Engineer: The target is Alba 2, a DNA/RNA-binding protein from Saccharolobus solfataricus. The site is a helix with its neighbouring loops and strands, and the binder is an antibody Fv, numbered sequentially along each chain.

Target sequence: MTEKLNEIVVRKTKNVEDHVLDVIVLFNQGIDEVILKGTGREISKAVDVYNSLKDRLGDGVQLVNVQTGSEVRDRRRISYILLRLKRVY

Starting Fv: VH: QVQLVQSGAEVKKPGSSVKVSCKASGGSFSTSTTSWVRQAPGQGLEYLGWIAASVDITKYNEKFKGRVTITADKSTSTAYMELSSLRSEDTAVYYCARAELVNIENGIWREYWGQGTMVTVSS VL: DVVMTQSPLSLPVTLGQPASISCRSSQSMPPRKARERFYWFQQRPGQSPRRLIYKASNRDSGVPDRFSGSGSGTDFTLKISRVEAEDVGVYYCMQQYGWLRTFGQGTKLEIK

Folding the sequences together gives this model.
Amino acid sequence: MTEKLNEIVVRKTKNVEDHVLDVIVLFNQGIDEVILKGTGREISKAVDVYNSLKDRLGDGVQLVNVQTGSEVRDRRRISYILLRLKRVY
Amino acid sequence: QVQLVQSGAEVKKPGSSVKVSCKASGGSFSTSTTSWVRQAPGQGLEYLGWIAASVDITKYNEKFKGRVTITADKSTSTAYMELSSLRSEDTAVYYCARAELVNIENGIWREYWGQGTMVTVSS
Amino acid sequence: DVVMTQSPLSLPVTLGQPASISCRSSQSMPPRKARERFYWFQQRPGQSPRRLIYKASNRDSGVPDRFSGSGSGTDFTLKISRVEAEDVGVYYCMQQYGWLRTFGQGTKLEIK
């Protein structure tokens, strides 16, 4: 059975630090890979979350993959970014 | 300083369900996870699952596939575990345990345990 | 299937003497990852479990320094340098394998 990766959607109403804490909580509970998803204006915030996480953990976190795409929401096309993060021991 | 208070003991018939609550007083719900562990009389500890409510992620021990549901209510700082299709071998003390993040860089957390809830399944 | 095997299962000890409990995981993982995900718990008679050691060797808050943990890979050890009456209870190892947490079967420590 293929493990489904854990996805954290970056929210407009949640600050960067709180998203960083979400990732660290998951890492501490044994989830080694997390996807940060930013949509629309939250794409920049998703990158900010990764940069802050990298500042905090240094070599303890790795950006494994970056994907871009788009989806339809309320009859509008909205761009997104997926940042795949891996905990490094 | 965090206390976890669980709901009271329950006596259930086979085939029914039980829902145990675990309310936290104090601490930060958003940086914590809640786990559920059970212990049959005279037996060891058996892990059921956990929830990270801030990101709506739950994980379950495959042994209980389809019978256990773990939820949380952020507004009341309460986690719940529901076990369905009860059998006599589900008779156990059910514990909640909460892990609360303390140190980001070193990944250190405090761990708190509830007092346990005895669930007796009698035929 | 991850199995955590403790030895011994029953451990009678004279007060003031050392005690040692072994735990072996059926699954291997890189040594640092294995240490980061390994824990010891204590359950005194009639009480809830309590975490003693996290990340293989770090004592939890309020745990006396007579308790120490060591090990890596698949083999871990909990040591009590001088057993006291309050140490009576059952000791469990636990390891996280992904999101799954697996307990050992327990070691009952008692004073002989």

Analyst: The heavy chain lies along the target's helix from Leu21 to Gln29, while the light chain reaches target Asp32, Arg87 and Tyr89. Every structure and effect I describe is computed by a prediction model, not measured.

Engineer: The first mutant is heavy-chain I108L + light-chain K55S. Ile108 in CDR-H3 has no stable contact, and Lys55 in CDR-L2 sits near the target's like-charged Arg87. Is the pair predicted to harm or help the complex?

Analyst: Neither; it is predicted to be roughly neutral, so the starting design remains the current lead. Neither new residue holds a contact. The charge opposition disappears, but it probably costs little in the first place.

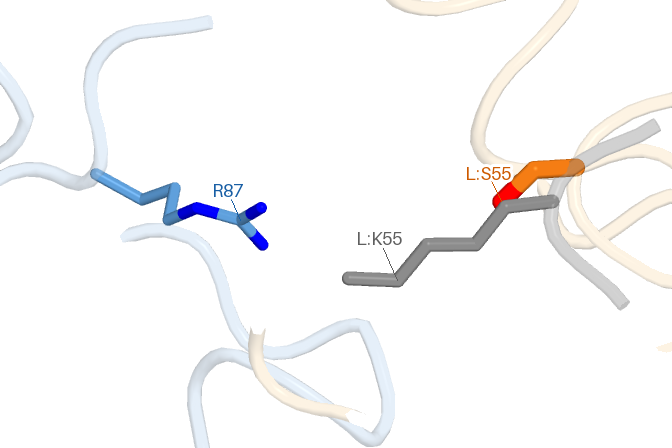
Light-chain K55S beside target Arg87, with the old side chain gray, the new one orange and target residues blue. Dashes in these pictures mark polar contacts in a single prediction; the text goes by what most predictions agree on, which may be fewer bonds.

Engineer: Heavy-chain Val55 in CDR-H2 rests against target Ile8, Asp22 and Leu26. Is V55I a stronger predicted binder than the current lead?

Analyst: No, equivalent in the model, and it is not kept. Isoleucine retains target Asp22 and Leu26 but loses Ile8. Hydrogen bonds come and go elsewhere, perhaps cancelling out.

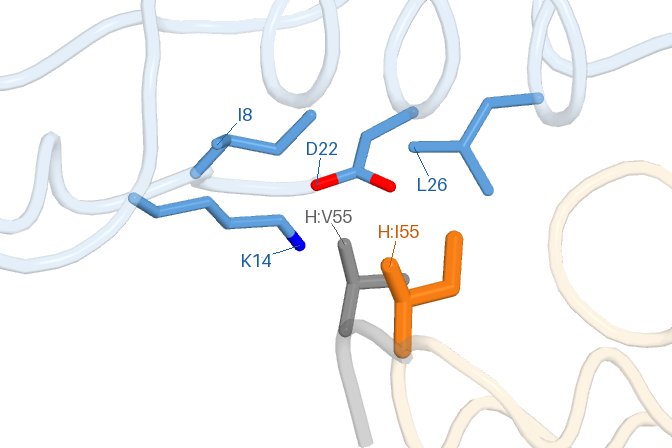
Heavy-chain V55I with target Ile8, Lys14, Asp22 and Leu26.

Engineer: Heavy-chain Thr33 in CDR-H1 lies against target Gln29. If I introduce T33L, what happens to predicted binding?

Analyst: Predicted binding stays put, as does the current lead. Leucine meets the same glutamine, and its extra bulk apparently finds nothing more to use.

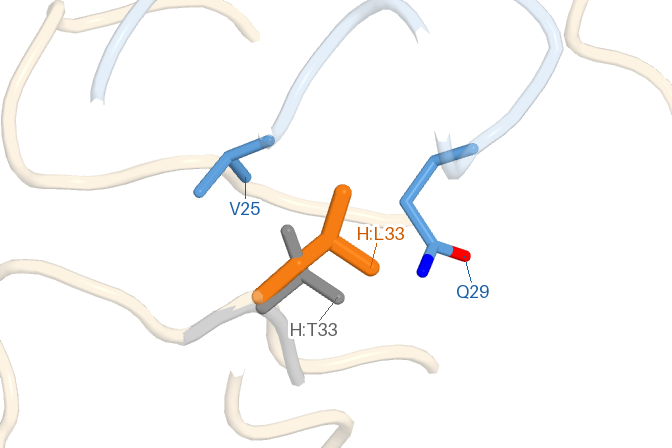
Heavy-chain T33L with target Val25 and Gln29.

Engineer: Light-chain Arg101 in CDR-L3 hydrogen-bonds to target Gln29. Describe the predicted consequence of R101P.

Analyst: Improvement. This mutant becomes the current lead. Proline makes no lasting contact itself, but light-chain Gln96 now leans on target Gln29. Light-chain Arg37 gains a hydrogen bond to the backbone of target Asn28, giving up its salt bridge to Asp32 and hydrogen bond to Tyr89. Proline restricts the backbone, so the benefit may come from a loop shape that seats nearby residues better.

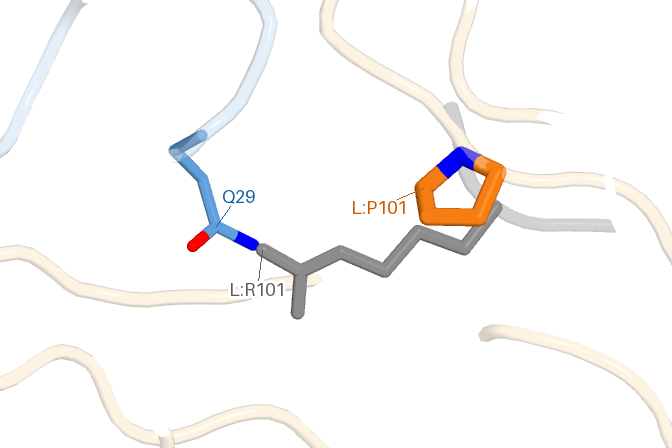
Light-chain R101P with target Gln29.

Engineer: Heavy-chain Gly107 in CDR-H3 only grazes target Asn28. Is G107S a poorer binder in the model?

Analyst: No, it is predicted to be equivalent, and glycine stays. Serine just brushes target Asn28 and Arg87, probably too lightly to matter.

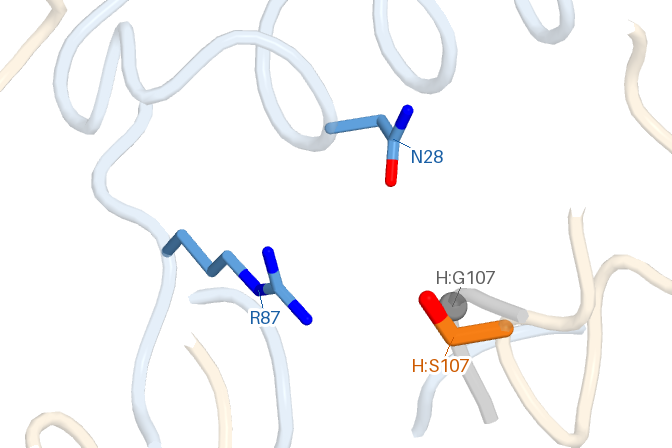
Heavy-chain G107S with target Asn28 and Arg87.

Engineer: Heavy-chain Trp109 in CDR-H3 rests on target Asn28. Light-chain Gln96 in CDR-L3 lies against target Gln29 and hydrogen-bonds to its backbone. Would you expect W109H + Q96H to loosen the hold?

Analyst: No, the predicted hold is unchanged, and neither is adopted. Heavy-chain His109 hydrogen-bonds to target Asn28, while light-chain His96 reproduces the glutamine's contacts. Histidine seems an adequate substitute at this polar end of the helix.

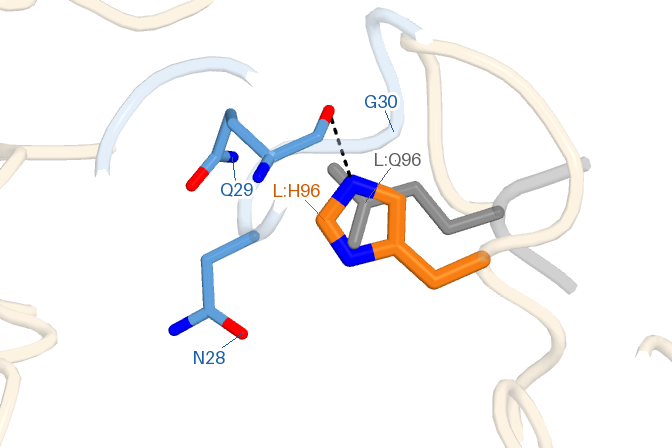
Light-chain Q96H with target Asn28, Gln29 and Gly30.

Engineer: In CDR-L3, light-chain Trp99 skims target Gln29, Gly30 and Ile31, and light-chain Pro101 has no regular partner. Does the model find W99F + P101R harmful or helpful?

Analyst: Harmful to predicted binding, so the current lead stands. Phenylalanine reaches target Glu3 and arginine again bonds to target Gln29, but light-chain Arg37 loses its bond to the backbone of target Asn28. Given the earlier single mutation, removing proline is the likelier cause, though phenylalanine may contribute.

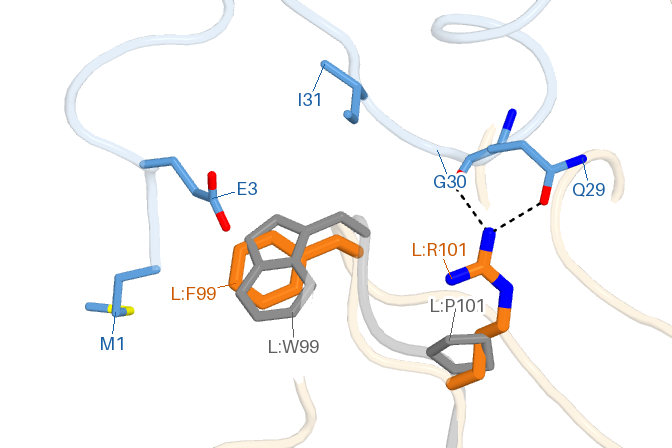
Light-chain W99F + P101R with target Glu3, Gln29, Gly30 and Ile31.

Engineer: Heavy-chain Ile104 in CDR-H3 contacts target Leu21, Ile24 and Arg56. Is I104D predicted to bind more strongly than the current lead?

Analyst: No, the prediction is equivalent, so isoleucine stays. Aspartate keeps target Leu21 and forms a salt bridge with Arg56, but heavy-chain Glu105 loses its own bridge to that arginine. The new charge also sits near target Glu17. It looks like an exchange of partners with no net gain.

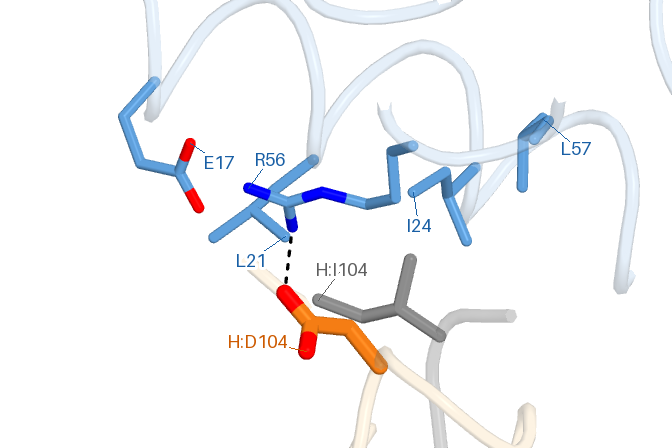
Heavy-chain I104D with target Glu17, Leu21, Ile24 and Arg56.

Engineer: Suppose I introduce heavy-chain W109F + light-chain G98S. The tryptophan sits on target Asn28, and the glycine, in CDR-L3, hardly reaches target Gln29 and Gly30. What happens to predicted binding?

Analyst: Predicted binding increases, and both mutations enter the current lead. Phenylalanine lies across target Ile24, Val25 and Asn28, while serine stays as peripheral as glycine. Light-chain Trp99 settles on target Ile31, and heavy-chain Ile104 leaves target Ile24. A nonpolar ring plausibly suits the helix's hydrophobic face, but this pair cannot show which mutation matters.

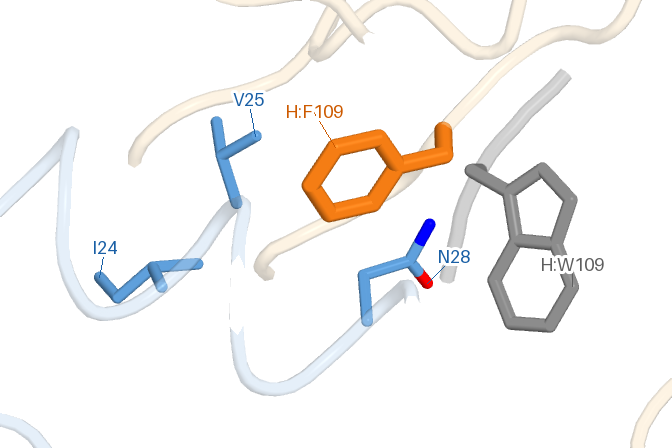
Heavy-chain W109F with target Ile24, Val25 and Asn28.

Engineer: Heavy-chain Ala99 in CDR-H3 grazes target Asn28, and heavy-chain Phe109 covers the patch you just described. What is the predicted consequence of A99E + F109W?

Analyst: None. The current lead is unchanged. Glutamate hydrogen-bonds to target Asn28, and tryptophan now covers target Ile24, Val25 and Asn28 too. In this setting, either ring appears to serve.

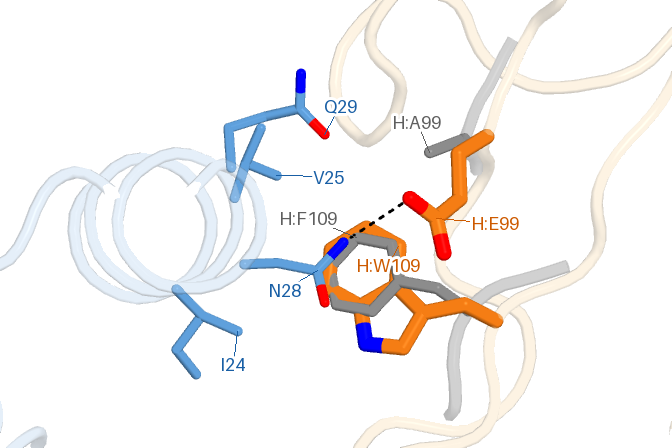
Heavy-chain A99E + F109W with target Ile24, Val25, Asn28 and Gln29.

Engineer: Take heavy-chain A99E alone, replacing that alanine at the edge of target Asn28. Is it a poorer predicted binder?

Analyst: No, an equivalent one in the model, and it is not retained. The bond to target Asn28 forms again, perhaps only repaying the cost of stripping water from a carboxylate.

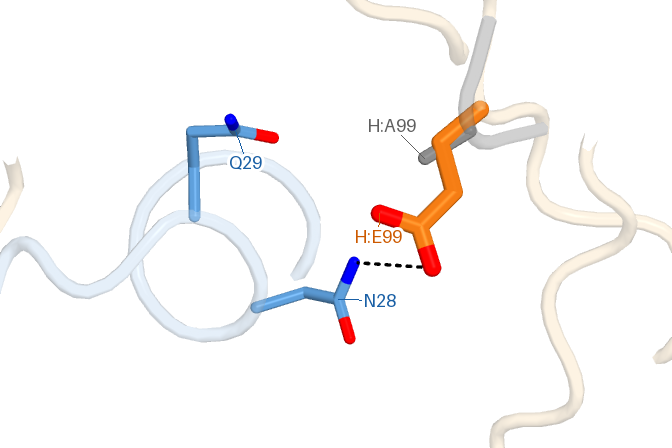
Heavy-chain A99E with target Asn28 and Gln29.

Engineer: In the current lead, heavy-chain Thr33 both touches and hydrogen-bonds to target Gln29. Would you expect T33S to loosen the hold?

Analyst: No, the modelled hold is unchanged, and threonine remains. Serine preserves both interactions, suggesting that threonine's methyl group adds little.

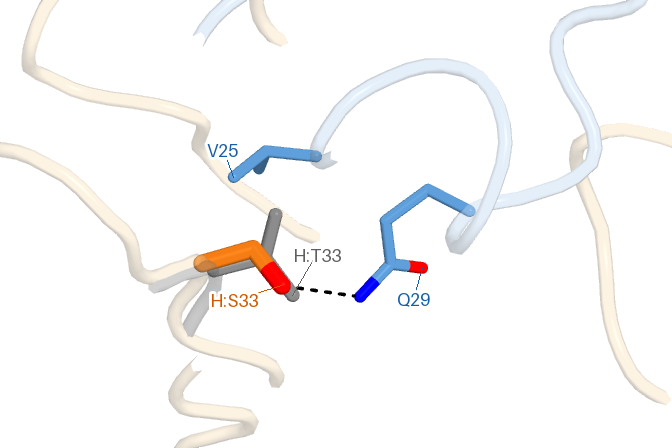
Heavy-chain T33S with target Val25 and Gln29.

Engineer: Heavy-chain Ser30 in CDR-H1 brushes target Asp22, as heavy-chain Ala99 does target Asn28. Is S30R + A99E expected to harm or help?

Analyst: Neither; the prediction is about neutral, and the pair is set aside. Arginine forms a salt bridge with target Asp18, and glutamate again bonds to target Asn28. Water may compete with a bridge at the rim of the site, limiting its value.

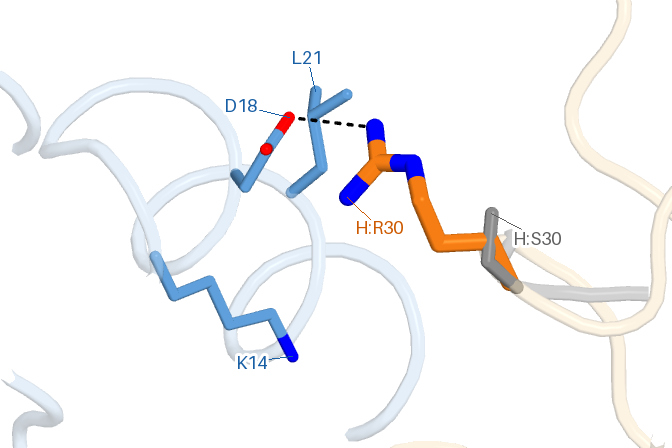
Heavy-chain S30R with target Lys14, Asp18 and Leu21.

Engineer: Heavy-chain Glu105 in CDR-H3 now makes only faint contact with target Arg56. Is E105W a stronger binder by prediction?

Analyst: No, it is computed to be equivalent, so glutamate stays. Tryptophan lies against the arginine, as aromatic rings often do, but the contacts don't explain why that brings no gain.

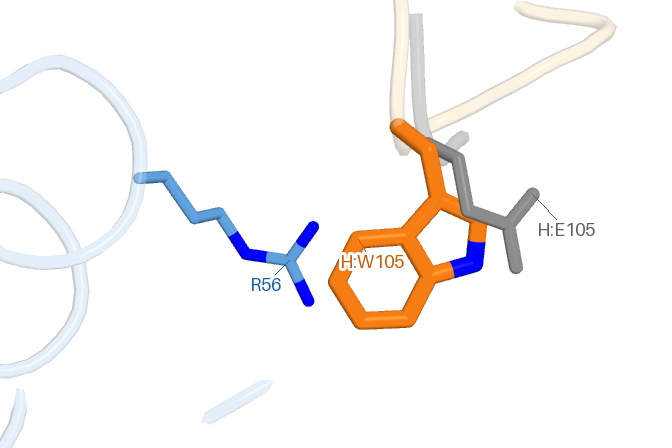
Heavy-chain E105W with target Arg56.

Engineer: In CDR-L1, light-chain Lys33 forms a salt bridge with target Asp32, and light-chain Glu36 with target Arg87. Both lean on target Tyr89. What happens to predicted binding with K33I + E36Y?

Analyst: Predicted binding decreases, and the pair is dropped. Isoleucine still meets target Tyr89, but the new tyrosine finds no stable partner, and both salt bridges vanish. This patch probably favors complementary charges, although the two mutations' effects cannot be separated.

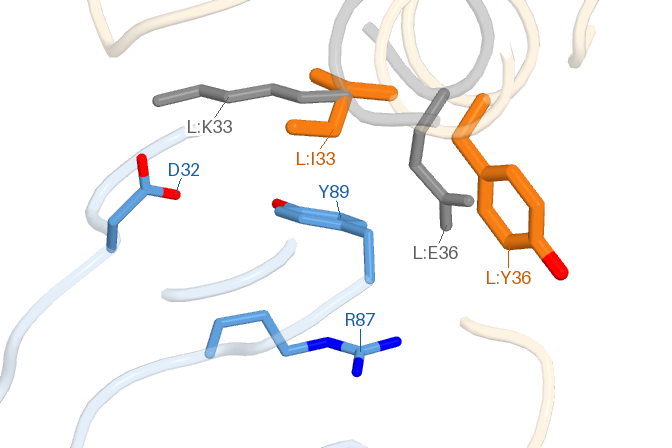
Light-chain K33I + E36Y with target Asp32, Arg87 and Tyr89.

Engineer: Heavy-chain Val55 sits among target Ile8, Asp22 and Leu26, while light-chain Tyr39 in CDR-L1 skims target Asn28. Give me a verdict on the predicted effect of V55Y + Y39G.

Analyst: Decline. It is a large one, and the current lead stands. The new tyrosine keeps target Ile8 and Asp22, reaches Arg11 and hydrogen-bonds to His19, but both it and heavy-chain Trp50 lose target Leu26. Glycine holds no contact. The bulky ring may displace CDR-H2, and removing the light-chain ring may undermine the neighbouring loops; either or both could be responsible.

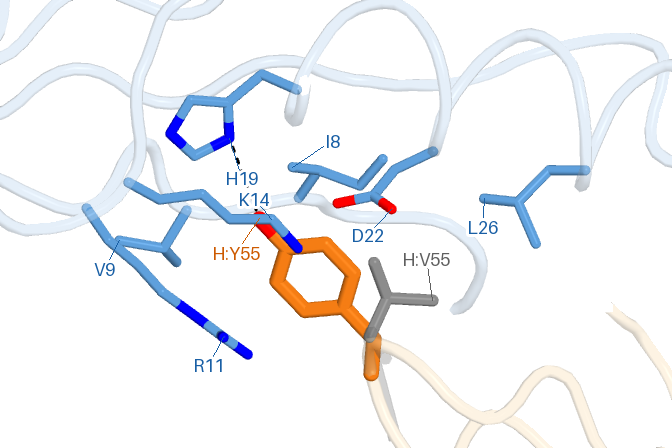
Heavy-chain V55Y with target Ile8, Arg11, His19, Asp22 and Leu26.

Engineer: Heavy-chain Thr33 still rests on target Gln29 and hydrogen-bonds to it. Is T33A predicted to be a poorer binder?

Analyst: No, a slightly better one in the model, and it becomes the current lead. Alanine stays against target Gln29 without the hydrogen bond, and heavy-chain Thr31 loses touch with target Leu21. The contacts don't explain the gain. With serine and, in an earlier background, leucine both neutral, there is no simple size rule either.

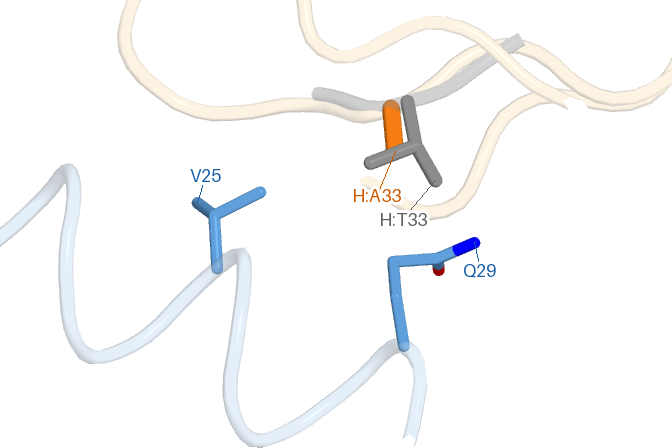
Heavy-chain T33A with target Val25 and Gln29.

Engineer: Light-chain Ser98 only skirts target Gln29 and Gly30. Would you expect the reversion S98G to loosen the hold?

Analyst: No, the predicted hold is the same, and serine stays. Glycine makes the same faint contacts. That hints at heavy-chain Phe109 as the source of the earlier paired gain, but restoring tryptophan there alongside heavy-chain A99E is also neutral, so the credit remains unsettled.

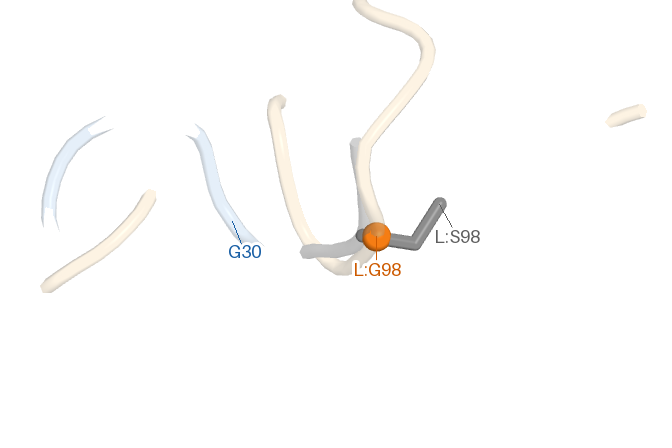
Light-chain S98G with target Gly30.

Engineer: Light-chain Trp99 lies on target Ile31. Is W99L harmful or helpful to the modelled complex?

Analyst: Neither; it is predicted to be roughly neutral and is not taken up. Leucine merely grazes target Gln29 and Ile31, while heavy-chain Lys59 comes against that isoleucine, possibly compensating.

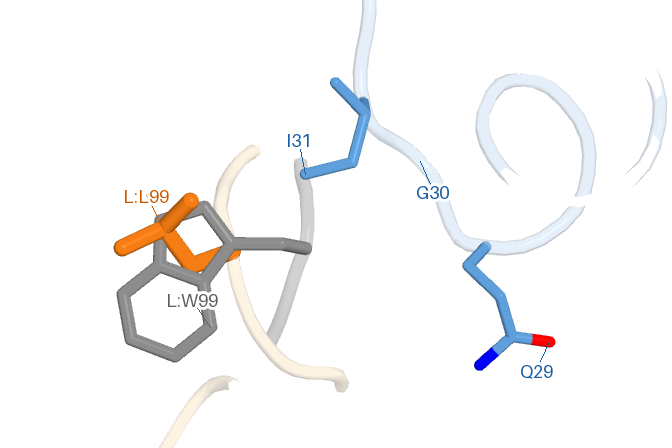
Light-chain W99L with target Gln29, Gly30 and Ile31.

Engineer: Which design comes out best overall?

Analyst: The one carrying heavy-chain T33A + W109F and light-chain G98S + R101P. It is predicted to be far better than the start, and its interface is modelled with confidence.

Final Fv: VH: QVQLVQSGAEVKKPGSSVKVSCKASGGSFSTSATSWVRQAPGQGLEYLGWIAASVDITKYNEKFKGRVTITADKSTSTAYMELSSLRSEDTAVYYCARAELVNIENGIFREYWGQGTMVTVSS VL: DVVMTQSPLSLPVTLGQPASISCRSSQSMPPRKARERFYWFQQRPGQSPRRLIYKASNRDSGVPDRFSGSGSGTDFTLKISRVEAEDVGVYYCMQQYSWLPTFGQGTKLEIK

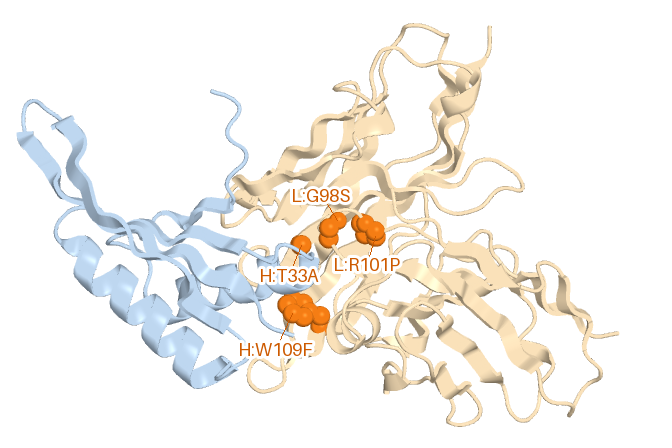
The whole final complex, with the target pale blue, the binder pale orange and the side chains that differ from the start as orange spheres.

Engineer: So what does this target want from a binder?

Analyst: The predictions favor nonpolar cover for the helix. Heavy-chain Trp50, Val55 and Ile57 gather around target Leu26, while heavy-chain Leu101, Ile104 and an aromatic ring at 109 cover target Leu21, Ile24 and Val25. Position 104 also tolerates aspartate, which pairs with target Arg56.

Around that core, they favor polar partners. Heavy-chain Ser54 and Lys59 hydrogen-bond to target Asp22 and Asn6, and light-chain Arg37 and Gln96 to the backbone of target Asn28 and Gln29. Light-chain Lys33 and Glu36 supply opposite charges for target Asp32 and Arg87. Proline is preferred over arginine at light-chain 101, and alanine slightly over threonine at heavy-chain 33, although each gives up a hydrogen bond.

The predictions argue against replacing both of those CDR-L1 charges with uncharged side chains, combining a bulky heavy-chain 55 with glycine at light-chain 39, or restoring light-chain Arg101 alongside Phe99. An added hydrogen bond or salt bridge, as at heavy-chain 99 or 30, is no guarantee of better predicted binding.